# A nanobody against Late endosomal/lysosomal adaptor and MAPK and MTOR activator 5

Target, from Oppiidae: MEKQLKDISAEALNNDKVCGFLCVDNNGLCLTASGEANERSSGTVATIASLAQKLDSSNPIVSIESDKRQILIKTTKDITTAIYKSC

Starting nanobody, numbered sequentially rather than by an antibody scheme: QVQLVETGGGLVQAGGSLRLSCATSGFPIDLVNMGWYRQAPGKERELVASITSDGHTNYADSVKGRFTISRDNAKNTISLEMNSLKPDDTAVYYCNIIAYYDDPFGNWGQGTQVTVSS

Backbone model:
């Protein structure tokens, strides 16, 4: 019982695991793409981040949520990262 | 550009302490869960400590009560404080994001060697 409950608790903490990771530079060039992320999305991710910064200059996080996944996009210095979750 | 660099390892006697540091650059660590892993020679890499984006920690039974993971999002660092070290803790220690797949950055960092002598 306690081992099973502990295993369930550890699994719950890991439910928010990354299933895809995409980094692009300030020119839209793919620096890394892995998991469910596709390097063909690099230009689109960079454009979304740029438009979001025009809407909110305080370096916003863009969250794109659908029935199948969540994608978080944020720019840190000169690198824009898309983090794929809930795949 | 996107990097994970582990430091702080060394040789210590059993019962001693070490503090490991993982310097990250190029991604927002505040949006991901991070972990410390270790790999002894001839064994599989294992997760020993994890910390969620909102700060919740979890530990493998073998290190619980002796190791403490922490994060400093302003400095882009993850730390592992290791106390009451045992020879069985001897391994190369790595940090990484916690993912459903191995090697989200294309490769693991070089890691930092921890050696605990009797």
């Amino acid at each position: 019982m306690e081992k099973q409950l502990k295993d369930i608790s550890a699994e719950a903490l890991n439910n928010d695991k990354v299933c895809g990771f995409l980094c692009v530079d300030n020119n839209g060039l793919c620096l890394t793409a892995s998991g469910e992320a596709n390097e063909r999305s690099s230009g689109t991710v960079a454009t979304i981040a740029s438009l979001a910064q025009k809407l909110d200059s305080s370096n916003p996080i863009v969250s794109i949520e659908s029935d199948k996944r969540q994608i978080l996009i944020k720019t840190t210095k000169d690198i824009t990262t898309a983090i794929y979750k809930s795949c | 550009q996107v990097q994970l660099v582990e430091t702080g390892g060394g040789l210590v006697q059993a019962g001693g302490s070490l503090r490991l540091s993982c310097a990250t650059s190029g991604f927002p660590i505040d949006l991901v869960n991070m972990g410390w892993y270790r790999q002894a020679p001839g064994k599989e890499r294992e997760l020993v400590a994890s910390i969620t984006s909102d700060g919740h920690t979890n530990y493998a039974d073998s290190v619980k009560g002796r190791f403490t993971i922490s994060r400093d999002n302003a400095k882009n660092t993850i730390s592992l404080e290791m106390n009451s070290l045992k020879p069985d803790d001897t391994a190369v220690y790595y940090c990484n994001i916690i993912a459903y797949y191995d090697d989200p950055f294309g490769n693991w960092g070089q890691g930092t060697q921890v050696t605990v002598s009797s």

All structures and binding outcomes here are computed predictions, with no laboratory measurement behind them.

## CDR3 and CDR1

Trial 1. The binder's Y101, in CDR3, packs against target C19, G20, S34 and G35 and hydrogen-bonds to S34. Does Y101A make a worse binder than the starting design?

Prediction: Yes, it binds worse. The variant has no reliable pose, probably because alanine supplies neither the broad ring nor the hydroxyl of tyrosine. The starting design remains the current lead.

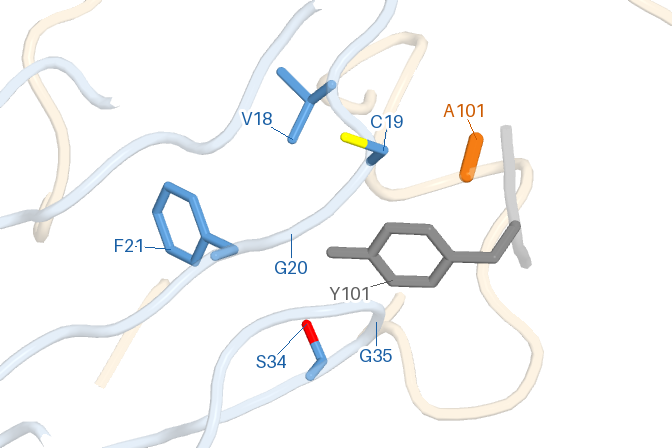
Y101A laid onto the earlier pose near target C19, G20 and S34, with the old side chain gray, the new one orange and target residues blue. Dashes in these pictures mark polar contacts in a single prediction; the text follows the consensus of the predictions, so the two can differ.

Trial 2. In CDR1, F27 rests on target F21, P28 lies against target K74 and T81, and N33 grazes target L13 and D16. Is F27H/P28H/N33Y a gain-of-binding variant?

Prediction: No, it loses binding. No dependable pose emerges. Histidines may suit these packing sites poorly, or tyrosine may be too large, but the effects cannot be separated.

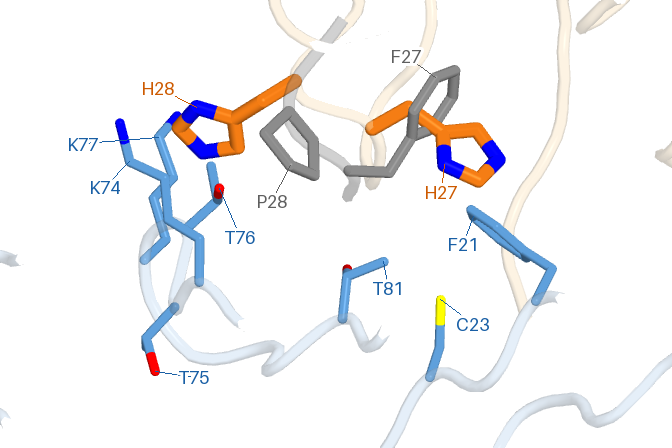
F27H/P28H laid onto the earlier pose near target F21, K74 and T81.

Trial 3. Y101 covers the target patch around G20 and S34, while F105, also in CDR3, touches target F21. What does Y101L/F105Q do to the interaction?

Prediction: It loosens the interaction. The binder's placement becomes uncertain. Two aromatic rings disappear together, and either could matter.

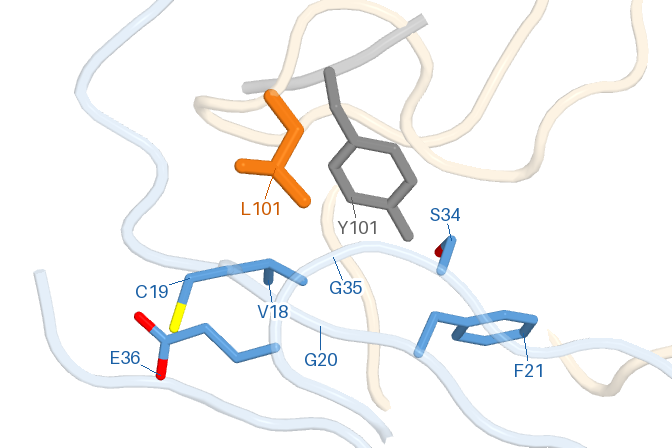
Y101L near target C19, G20 and S34.

Trial 4. Y101R alone replaces the tyrosine that hydrogen-bonds to target S34. Is the result a worse binder than the current lead?

Prediction: Yes, it binds worse, again without a settled pose. Arginine is long and can donate hydrogen bonds, but a flexible, charged chain seems a poor substitute for a ring on this uncharged patch.

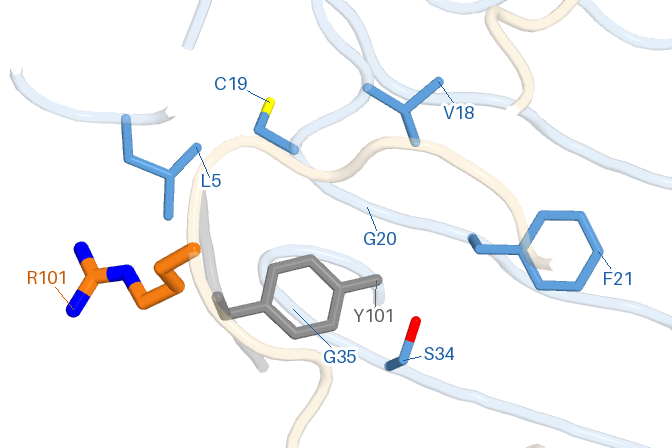
Y101R near target C19, G20, S34 and G35.

## The surface around target D16

Trial 5. N33, at the end of CDR1, only brushes target L13 and D16. Should N33S be considered a gain-of-binding variant?

Prediction: Yes, it gains a great deal and becomes the current lead. S33 packs against target A12 and D16, hydrogen-bonding to the A12 backbone and, through both side chain and backbone, to D16. The pose shifts: framework L47 reaches target I8 and S9, while binder I97 and I98 give up contacts around target V18. The smaller side chain probably lets the surfaces sit closer.

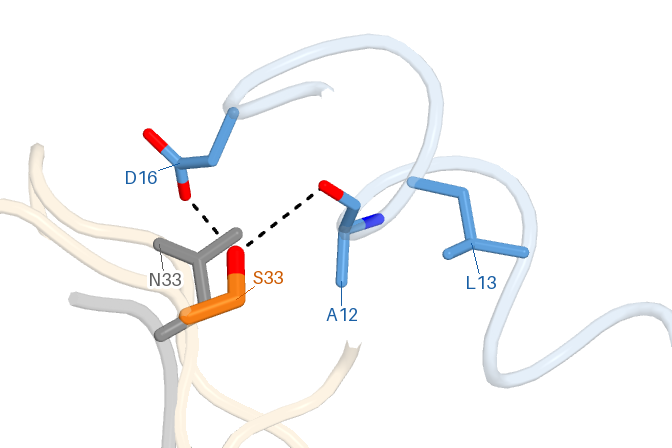
N33S beside target A12, L13 and D16.

Trial 6. T52, in CDR2, lies against target E11, A12 and N15. What does T52I do to the interaction?

Prediction: It tightens the interaction, and the edit is carried forward. I52 touches only target A12, and binder S33 and S50 each lose a hydrogen bond to the target backbone. A more hydrophobic side chain may suit this spot, but the contacts do not explain the gain.

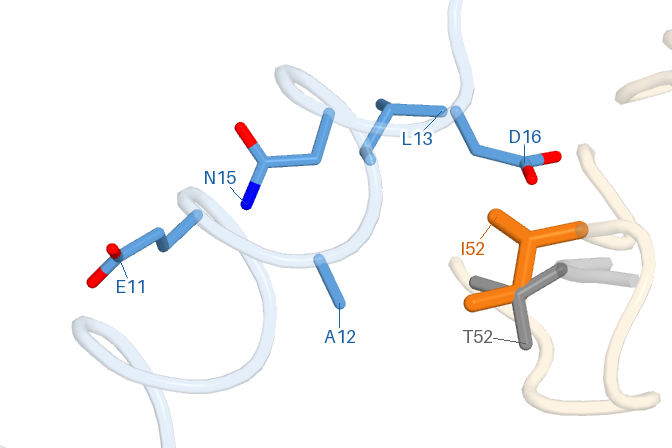
T52I near target E11, A12 and N15.

Trial 7. N58 and Y59, in CDR2, have no lasting contact with the target. Y100, in CDR3, packs on target K17 and pairs its backbone with target V18. Does N58G/Y59K/Y100E bind worse than the current lead?

Prediction: No, it binds better, and all three edits are kept. G58 and K59 graze target D7, and G58 also brushes I8. E100 retains the earlier contacts and adds target C19. Its negative charge may complement target K17, although no salt bridge appears and no single edit can take the credit.

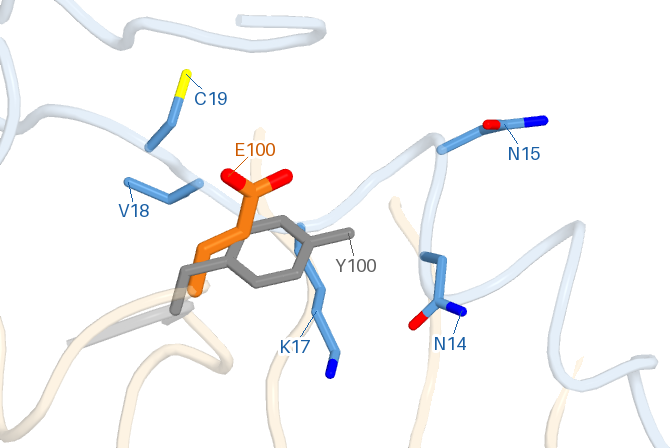
Y100E beside target K17, V18 and C19.

## CDR1 and the target's strands

Trial 8. The binder's L31 sits against target I61, K74 and I83, with a backbone hydrogen bond to target K85. Is L31I a gain-of-binding variant?

Prediction: No, it loses binding. I31 keeps the hydrogen bond but trades target K74 for L72. Binder V2 leaves target I79, and a new salt bridge from binder D61 to target K6 does not compensate. Branching next to the backbone may fit this site less well than leucine's shape.

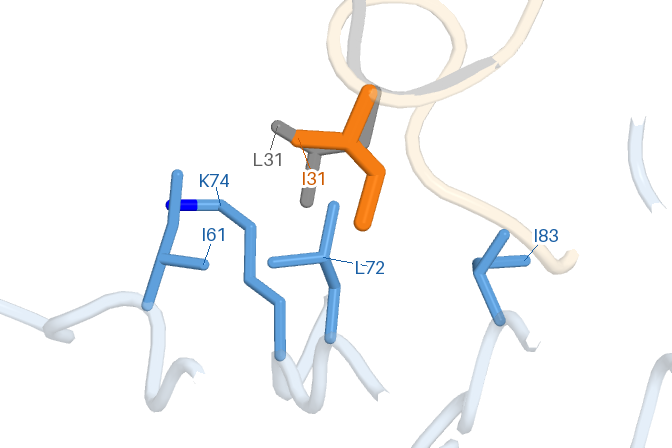
L31I among target I61, L72, K74 and I83.

Trial 9. F27 packs against target F21. What does F27N do to the interaction?

Prediction: It loosens the interaction sharply. N27 still touches F21, while binder E100 loses target C19. A small polar amide probably cannot replace a phenyl ring against an aromatic partner, even though the contact survives.

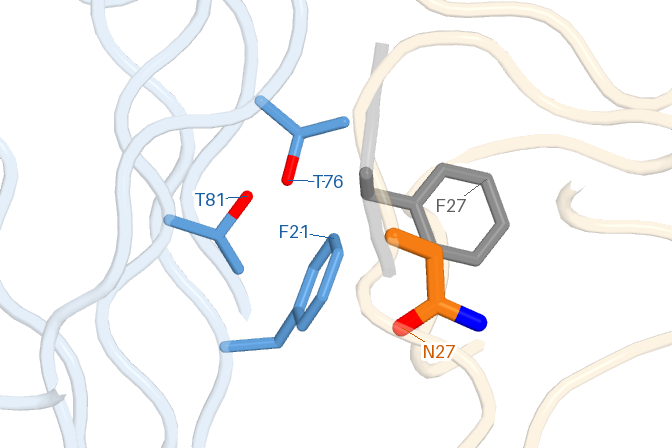
F27N near target F21, T76 and T81.

Trial 10. P28 rests on target K74 and T81. Does P28A make a worse binder than the current lead?

Prediction: Yes, it binds much worse. A28 still touches K74 and forms a backbone hydrogen bond to T81, but the pose moves. Binder L31 loses target I61 and K74, while binder D30 gains a salt bridge to K74. Proline's rigid ring likely holds CDR1 in a shape that fits.

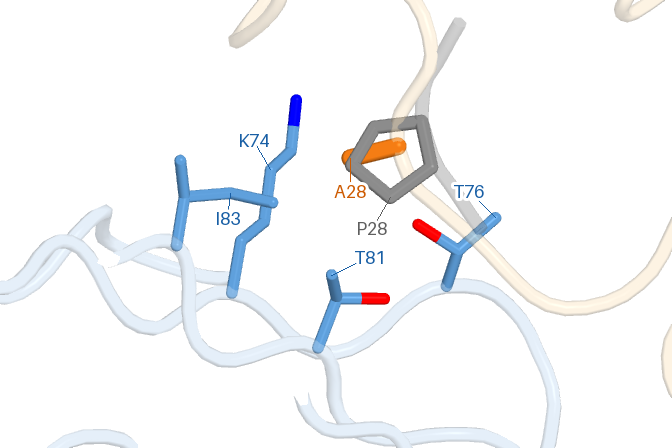
P28A near target K74, T81 and I83.

Trial 11. Binder L31 contacts target I61, K74 and I83; I52 now meets target I8, L13 and D16; and I97, in CDR3, touches target V18 and F21. Should L31V/I52T/I97L be considered a gain-of-binding variant?

Prediction: No, it loses binding. V31 exchanges target K74 and I83 for L72, T52 swaps target I8 for A12, and L97 loses target F21. Poorer hydrophobic packing is a plausible cause, but the blame cannot be divided among the edits.

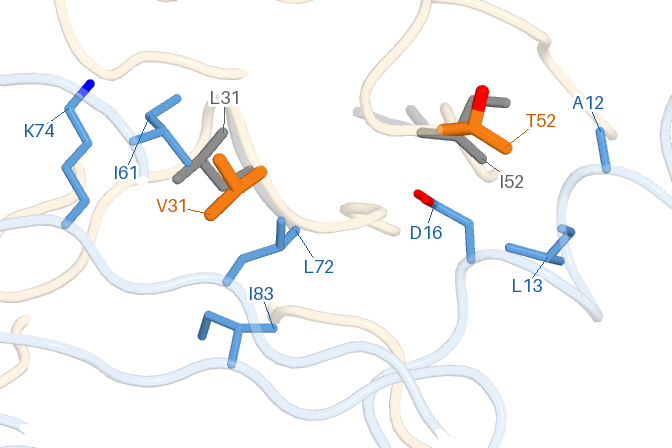
L31V/I52T with target L13, D16, I61, L72 and I83.

## CDR2, CDR3 and their neighbors

Trial 12. G55, in CDR2, makes no stable target contact. In CDR3, A99 touches target V18, and E100 packs on target K17 and C19 while pairing its backbone with V18. What does G55S/A99N/E100K do to the interaction?

Prediction: It loosens the interaction greatly, leaving no trustworthy pose. Lysine could repel target K17, asparagine could crowd V18, or serine could strain CDR2. This trial cannot distinguish among them.

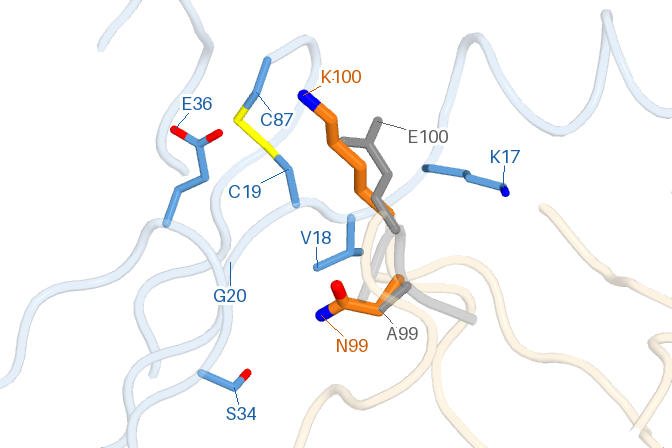
A99N/E100K near target K17, V18 and C19.

Trial 13. S33 hydrogen-bonds to target D16 through its side chain and backbone, and S50, in CDR2, lightly touches target I8 and L13. Does S33A/S50V bind worse than the current lead?

Prediction: No, it binds better and takes over as the current lead. A33 packs on D16 and keeps the backbone bond, so the serine hydroxyl appears dispensable here. V50 packs on target L5 and I8, and binder K59 pairs its backbone with target K6. Added hydrophobic contact may drive the gain, though neither edit is tested alone.

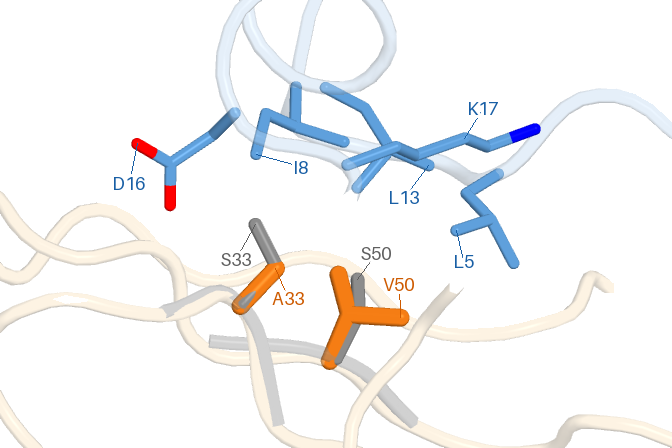
S33A/S50V near target L5, I8, L13 and D16.

Trial 14. K59 holds target K6 through a backbone-to-backbone hydrogen bond. Is K59R a gain-of-binding variant?

Prediction: No, binding is about neutral, and K59 stays. R59 preserves that bond and adds a salt bridge to target D7. Such a bridge may bring little when water competes for both charges.

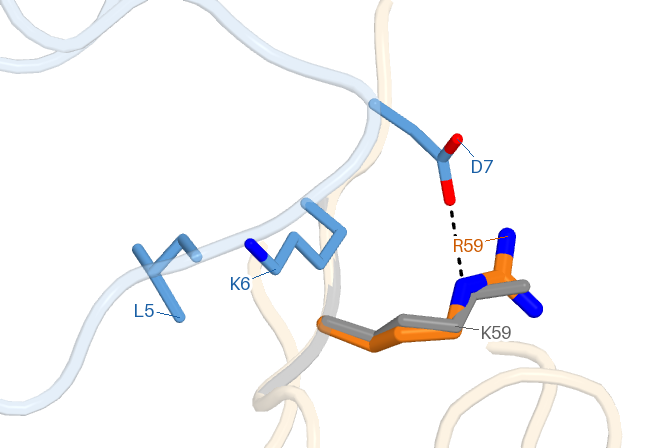
K59R beside target L5, K6 and D7.

Trial 15. F27 and F105 both contact target F21. I98, in CDR3, packs on target L13 and K17 and pairs its backbone with target V18. What does F27K/I98L/F105R do to the interaction?

Prediction: It loosens the interaction severely, and no convincing pose is found. Placing two charges beside F21 is the likeliest cause, consistent with the F27N result, but I98L may also contribute.

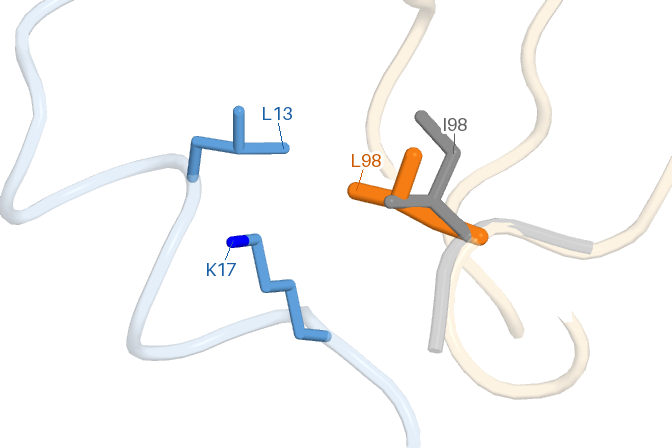
I98L laid onto the earlier pose beside target L13 and K17.

Trial 16. I52 packs on target I8, L13 and D16. Y101 spans target V18 to G20, S34 and G35, hydrogen-bonding to S34 and the F21 backbone. Does I52S/Y101R make a worse binder than the current lead?

Prediction: Yes, it binds far worse. The pose shifts, with S52 just brushing target A12 and D16, and R101 only grazing G35. Two packing sites are largely emptied at once. Y101R was already unfavorable alone, while the share due to I52S is unknown.

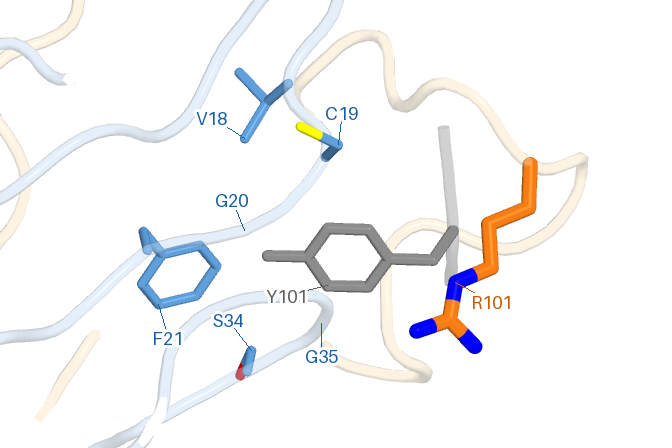
Y101R near target V18, G20, S34 and G35.

## The whole interface

The best design comes from trial 13 and differs from the start by N33A/S50V/T52I/N58G/Y59K/Y100E. It is predicted to bind far better, with a confidently modelled interface.

Final nanobody: QVQLVETGGGLVQAGGSLRLSCATSGFPIDLVAMGWYRQAPGKERELVAVIISDGHTGKADSVKGRFTISRDNAKNTISLEMNSLKPDDTAVYYCNIIAEYDDPFGNWGQGTQVTVSS

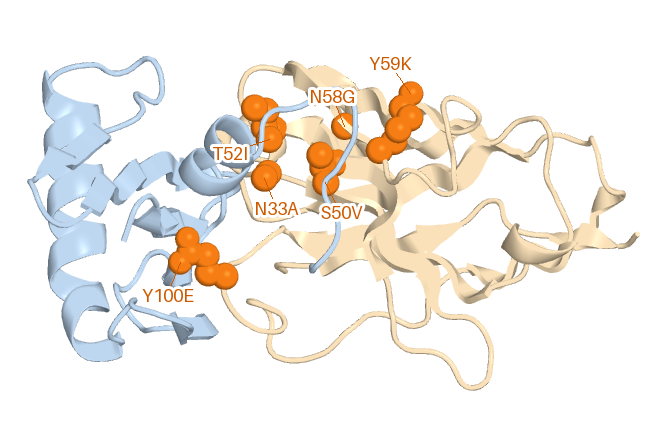
The final complex, with the target pale blue, the binder pale orange and side chains that differ from the start as orange spheres.

The predictions favor keeping the binder's aromatic anchors: Y101 over target G20 and S34, and F27 against target F21. F105 shares that partner, though it is never edited alone. CDR1 also does best with rigid P28 at target K74 and T81, and with leucine at 31 against target I61 and I83.

Beside target D16, the predictions favor a small residue at binder position 33. Isoleucine is preferred at 52, and valine at 50 belongs to a favorable pair of edits, together covering target L5, I8 and L13. Binder I98 and E100 pair their backbones with target V18, and glutamate is accommodated beside target K17. At binder position 59, lysine and arginine serve about equally.

The edits to avoid, on these predictions, are small or charged replacements for the aromatic anchors, loss of the proline, and branching next to the backbone at position 31. An extra salt bridge is not enough by itself to improve predicted binding.